# Side-chain changes in a nanobody designed against a DUF3192 domain-containing protein

Target, a DUF3192 domain-containing protein from Piscinibacter gummiphilus: MTAALLAALLTACATGANEVSLAQLAKENQANVGQLAIGADRAQTMALMGTKTAKTRDGLVTNPFRTEAFKDAKGARYEIHYYVVAPNRKFQTLKQGQMTPLVFKNDTLVGWGDEALQQAKSVQPGAAR

Starting nanobody, numbered sequentially along the chain: QVQLVESGGGLVQAGGSLRLSCAASGSTLRIQVGGWYRQAPGKQREVVATSFSGGRTIYADSVKGRFTISRDNDKNTVDLQMNNLKPEDTADYYCRAAFQPGIFEVAKYWGQGTQVTVSS

Predicted structure:
Amino acid sequence: MTAALLAALLTACATGANEVSLAQLAKENQANVGQLAIGADRAQTMALMGTKTAKTRDGLVTNPFRTEAFKDAKGARYEIHYYVVAPNRKFQTLKQGQMTPLVFKNDTLVGWGDEALQQAKSVQPGAAR
Amino acid sequence: QVQLVESGGGLVQAGGSLRLSCAASGSTLRIQVGGWYRQAPGKQREVVATSFSGGRTIYADSVKGRFTISRDNDKNTVDLQMNNLKPEDTADYYCRAAFQPGIFEVAKYWGQGTQVTVSS
């Protein structure tokens, strides 16, 4: 019984080599956002942010947690990656304000944060804002 | 209008050292991401080292512990210190740098290259 409990805990840690708590994931993501640089390639930026995950009662949180893509009127391809940086401490419910958007234009990091997101959305075709 | 000028290449014996320098001219913009690439004859160009404006650096596995990338924001330069050189390091070395002239505008440039030859 005690050996099985220890094995379960070790198994959770071992299967969580890429899996961490949501709080740890958010802390690491926020630290890595501090290392971002305009002009980095998308692949270099994704490598910086890493691929750790966190289980929550609402599901699995991944890096990035969400992505979206569109082209502007001039054909430039935008991709937006969302990383969790400030989880809801009490209910583990993830909302837009708890994530940092990273904005890529033609596979190049051009900005991050809410202001960069709003700028990217302003060039999306069909934006009614 | 922006030009990247490499210097410091040449012939060196195995075990020796060279320092490559890349200076940005023709603009007051600071380098956002600077890096060094190399291309050996008949091979594809590969990344050697990258310096991000936030201070992070990354290196190809083949050069870790031997090469050090550094930047000087006041001089707008990105340098590559190459130690313990091996014949396999023989290649044309290229500087690449990214600049941000405006919101959501990133301009990337290549230098013309500098040759490094490591004799055994």

All structures and binding outcomes described here were predicted by a computational model, and none was measured.

Step 1. For R56->I, the model expected binding to fall, and the starting design remained the incumbent, the best design so far. In the binder's CDR2 loop, R56 had rested against target L48, whereas isoleucine only grazed target Q35 and L48. Binder I103 also lost contact with target Q119. The branched side chain probably fitted this surface less well than the flexible arginine.

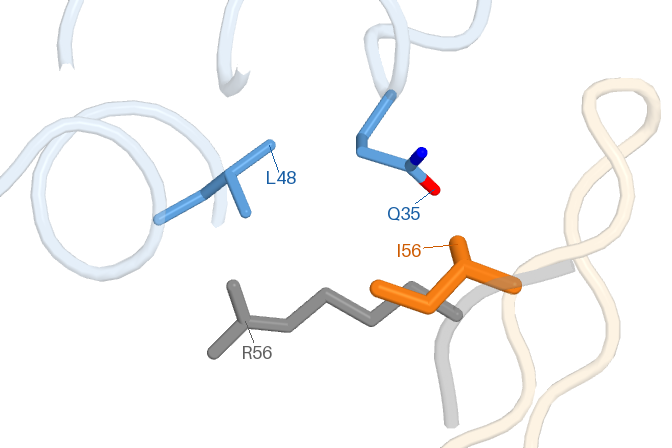
R56->I beside target Q35 and L48, with the old side chain in gray, the new one in orange and target residues in blue. Only one of the repeated predictions is pictured each time, with dashes for its possible hydrogen bonds; the text goes by what most predictions agree on, which may be fewer bonds.

Step 2. Variant T50->H + G54->L + F104->L + V106->H, modelled against the target, showed a large loss in predicted affinity and was discarded. In CDR2, T50 had hydrogen-bonded to target Q44, and G54 had brushed target Q35. In CDR3, F104 had occupied a mostly hydrophobic patch including target Y78, V103 and V110, while V106 lay against target G39 and T108. The variant could not be placed reliably, and no single change could be blamed.

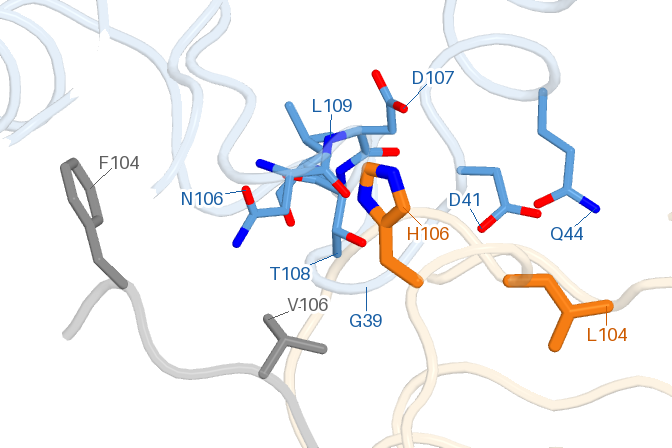
F104->L + V106->H overlaid on the earlier pose, near target G39, D41, Q44 and T108.

Step 3. Q100->R + I103->M + F104->M + V106->P, when placed in the incumbent, shifted predicted binding sharply for the worse and was dropped. These CDR3 changes replaced the side chains that had met target I38, Q119, the hydrophobic patch and the G39/T108 surface, respectively. No dependable binding arrangement emerged. Proline may have distorted the loop, but its effect was not isolated.

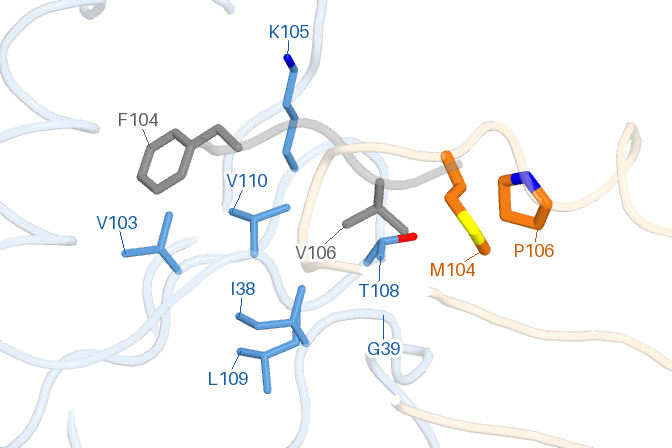
F104->M + V106->P overlaid on the earlier pose, near target G39, V103, T108 and V110.

Step 4. Once A98->L was made, the binder was expected to grip the target far more loosely than the incumbent did, so alanine stayed. This CDR3 residue had sat against target G39, and the leucine variant had no reliable placement. Because glycine lacks a side chain, a partner can approach its backbone closely, and there was probably room for a methyl group but not for leucine.

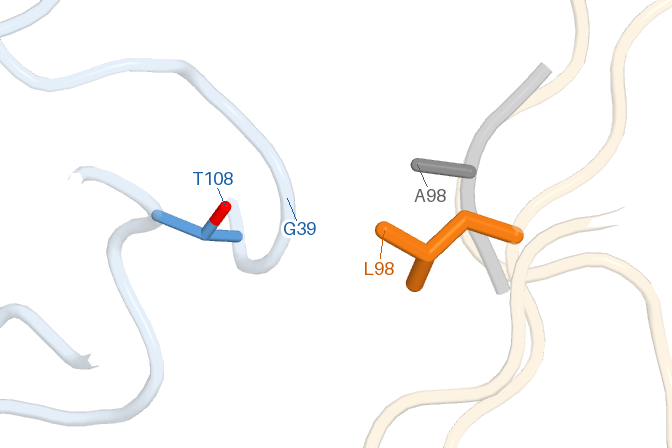
A98->L beside target G39 and T108.

Step 5. In terms of predicted binding, F52->R was a setback relative to the incumbent and was not kept. The CDR2 phenylalanine had covered target A37, A40 and Q44, whereas with arginine the binder's position became uncertain. A flexible, charged side chain was presumably a poor substitute for a nonpolar ring over the target alanines.

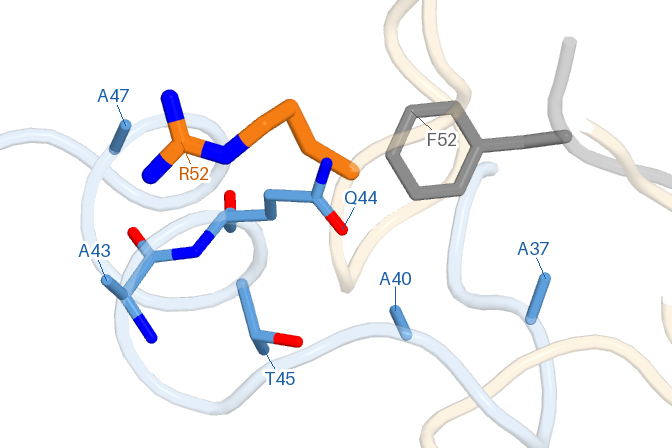
F52->R overlaid on the earlier pose, near target A37, A40 and Q44.

Step 6. For I58->N, the model expected binding to rise substantially, and the variant became the incumbent. I58 in CDR2 had only skimmed target Q44, and asparagine made no persistent contact in this structure. Binder Q32 also lost its packing against target I38. The contacts did not explain the gain.

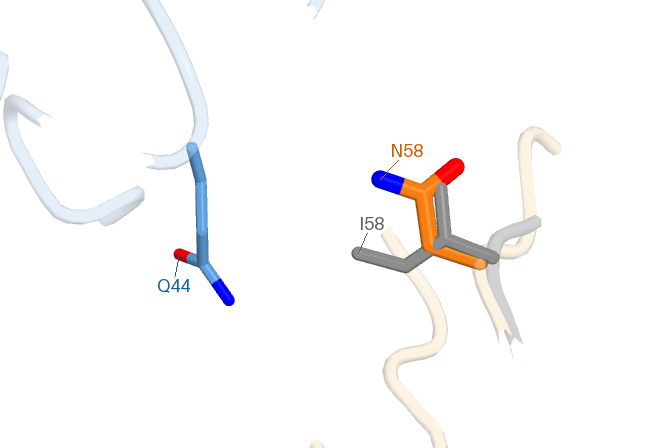
I58->N beside target Q44.

Step 7. Variant V106->A, assessed against the target, gave a large loss in computed affinity and was rejected. The CDR3 valine had fitted against target G39 and T108, and without it the model found no convincing pose. This change isolated position 106 and suggested that alanine was too small to fill the space there.

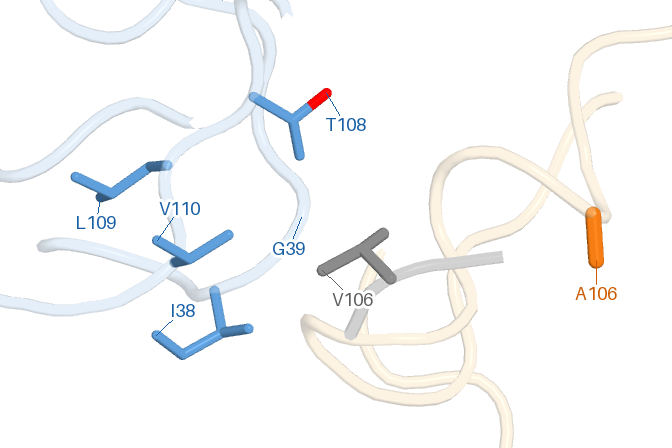
V106->A overlaid on the earlier pose, near target I38, G39 and T108.

Step 8. Q32->N, when introduced into the incumbent, shifted predicted binding favorably and was carried forward. The CDR1 glutamine had made only glancing contact with target I38, but asparagine hydrogen-bonded to that residue's backbone. Being one methylene shorter probably positioned the amide better. In the binder's framework, Y37 gained a hydrogen bond to target D41 and contact with target Q44, and V47 met target A43. Meanwhile, binder V33 drew away from target G39, and binder F52 from target A40 and Q44.

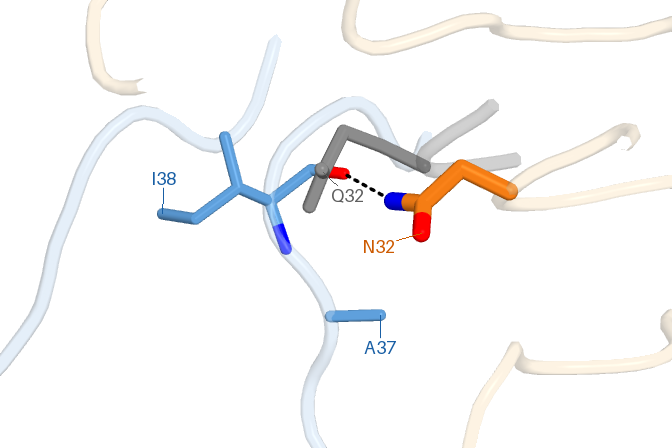
Q32->N beside target A37 and I38.

Step 9. Once R56->A + N58->L + P101->V + A107->S was made, the binder was predicted to hold the target about as tightly as the incumbent, which was retained. In CDR2, alanine preserved the contacts of R56 with target Q35 and L48. Binder N58 had by now acquired a hydrogen bond to the backbone of target A47 and contact with target L48, which leucine traded for packing against target Q44 and A47. CDR3 positions 101 and 107 made no lasting contact before or after. Among other rearrangements, binder Y37 switched its hydrogen bond from target D41 to Q44. Gains and losses may have cancelled.

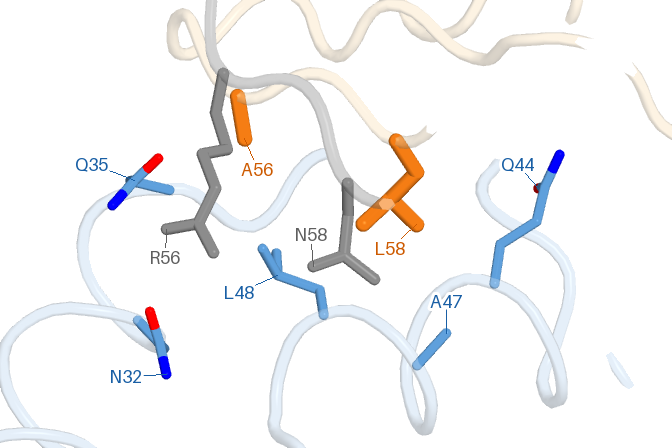
R56->A + N58->L near target Q35, Q44, A47 and L48.

Step 10. In terms of modelled binding, G54->S + T57->A + G102->S + I103->P was an improvement over the incumbent and replaced it. G54 in CDR2 had lacked a stable partner, whereas serine lay against target Q35 and hydrogen-bonded to it, a pairing that suits a small hydroxyl group and an amide. Position 57 in CDR2 and positions 102 and 103 in CDR3 had no persistent target contact in either design. Binder S54 offered the most visible explanation, but the other changes could have contributed through loop shape.

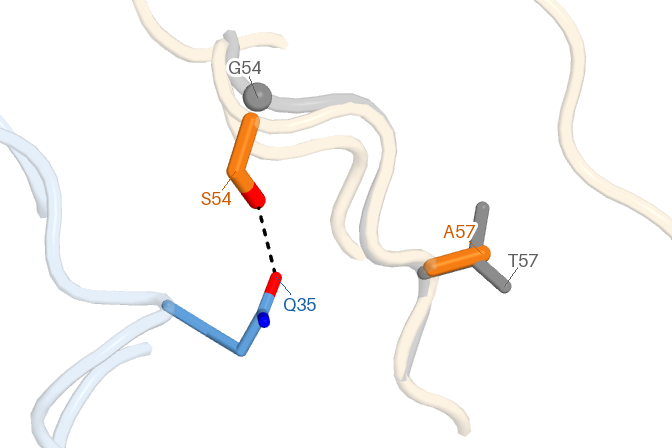
G54->S + T57->A shown with target Q35.

Step 11. For V33->I + F52->Y + S53->T + V106->I, the model expected binding to weaken, and the incumbent stood. In CDR1, I33 reached target G39 as well as A40. In CDR2, Y52 kept target A37 but lost L48, and T53 gave up a marginal contact with target A37. In CDR3, I106 kept target G39 but lost T108. Although binder K108 gained a hydrogen bond to the backbone of target G39, those from binder N32 to target I38 and from binder S54 to target Q35 disappeared. Each new side chain was slightly larger, so together they may have crowded a close fit.

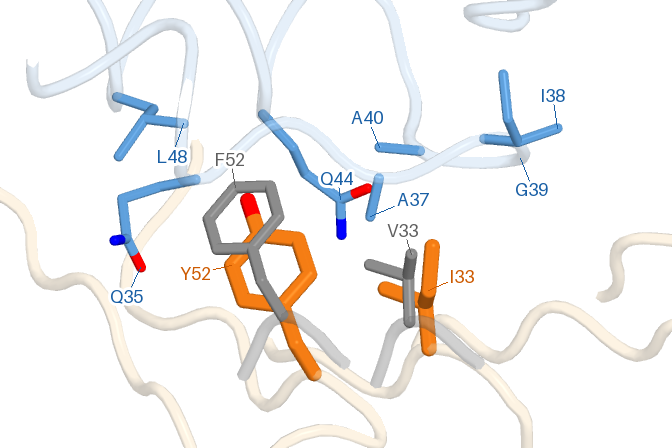
V33->I + F52->Y near target A37, G39, A40 and L48.

Step 12. Variant F52->N, modelled against the target, showed a large drop in predicted affinity and was set aside. The CDR2 ring had spanned target A37 and L48, while asparagine scarcely reached A37. The binder shifted, losing the contacts of its V33, Y37 and V47 with target A40, Q44 and A43, respectively. Binder F104 returned to target Y78, V103 and V110, but this evidently did not compensate. Together with step 5, the result suggested a need for a large nonpolar side chain at position 52.

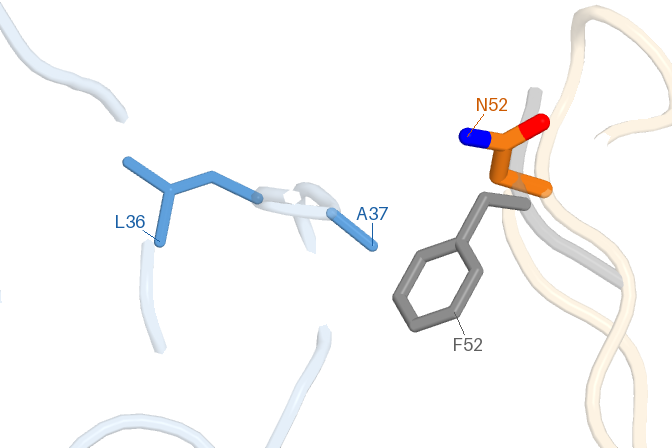
F52->N near target L36 and A37, with the old binder overlaid on the new pose.

Step 13. R56->H + N58->F + V106->Y + K108->R, when placed in the incumbent, moved predicted binding far in the unfavorable direction and was not adopted. In CDR2, H56 hydrogen-bonded to target Q35 but lacked the arginine's bond to target N32 and its contact with target L48. F58, in the same loop, lay against target A47 and L48 without the former backbone hydrogen bond. In CDR3, Y106 added contact with target I38, and R108 exchanged the lysine's salt bridge with target D41 for one with D107. Binder N32 and S54 again lost their hydrogen bonds. Added bulk may have displaced these polar contacts, although the individual effects were not separated.

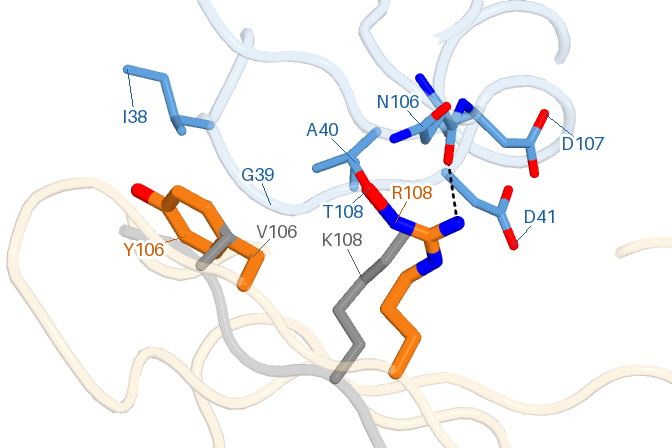
K108->R + V106->Y near target I38, G39, D41, D107 and T108.

Step 14. Once V33->H was made, the binder was expected to grip the target much more loosely than the incumbent did, and valine was kept. The CDR1 valine had touched target A40, and histidine extended to G39 as well. However, binder N32 lost its bond to the target I38 backbone, and binder S54 parted from target Q35. The same pattern had accompanied isoleucine in step 11, suggesting that a larger residue here pushed these hydrogen-bonding groups out of reach.

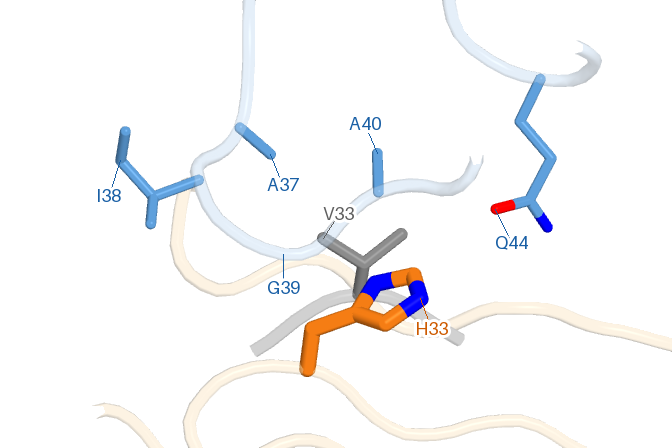
V33->H near target I38, G39 and A40.

Step 15. In terms of predicted binding, R56->Y was neither a clear gain nor a clear loss, and the incumbent remained. Tyrosine maintained the CDR2 contacts with target Q35 and L48 but not the hydrogen bond to target N32, and binder S54 lost its packing against target Q35. Read alongside steps 1 and 9, this implied that packing at position 56 mattered more than the arginine's charge or hydrogen bond.

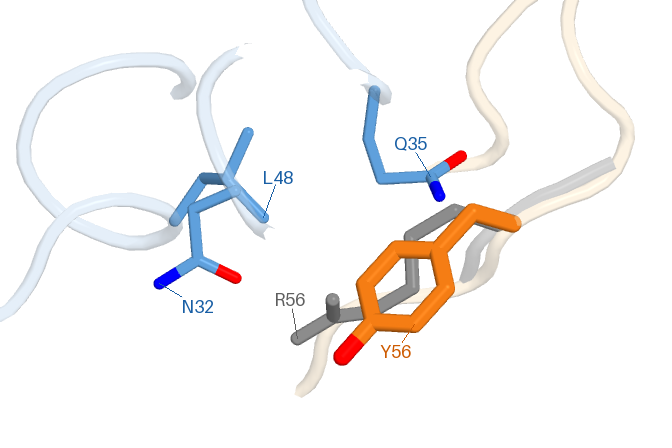
R56->Y beside target N32, Q35 and L48.

The best design was that of step 10, which carried Q32->N + G54->S + T57->A + I58->N + G102->S + I103->P. It was predicted to bind far better than the starting nanobody, and its interface was modelled with confidence.

Final nanobody: QVQLVESGGGLVQAGGSLRLSCAASGSTLRINVGGWYRQAPGKQREVVATSFSSGRANYADSVKGRFTISRDNDKNTVDLQMNNLKPEDTADYYCRAAFQPSPFEVAKYWGQGTQVTVSS

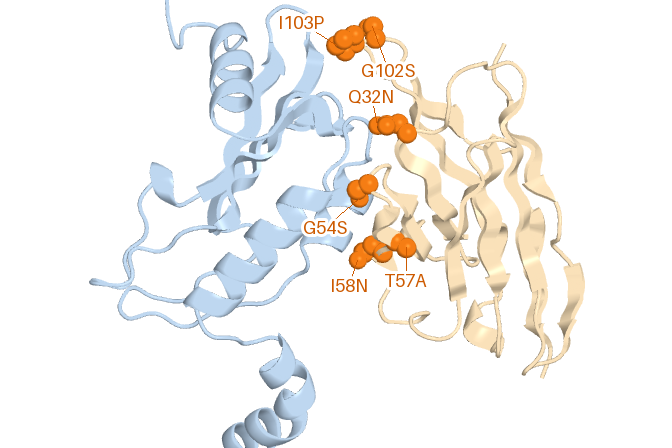
The final complex, with the target in pale blue, the binder in pale orange and the side chains that differ from the start as orange spheres.

Overall, the predictions favored a close nonpolar fit over target A37 to A40, supplied by binder V33, F52, A98 and V106. Around it they favored short polar side chains: binder N32 and N58 bonding to the backbones of target I38 and A47, and binder S54 to target Q35. Target D41 formed salt bridges with binder R96 and K108 and a hydrogen bond with binder Y37, although none of these was changed alone. Binder position 56 accepted arginine or tyrosine against target Q35 and L48, but fared worse with isoleucine. The predictions argued against enlarging binder positions 33 or 98, shrinking V106, replacing F52 with a polar or charged residue, or adding bulk at the expense of the surrounding hydrogen bonds.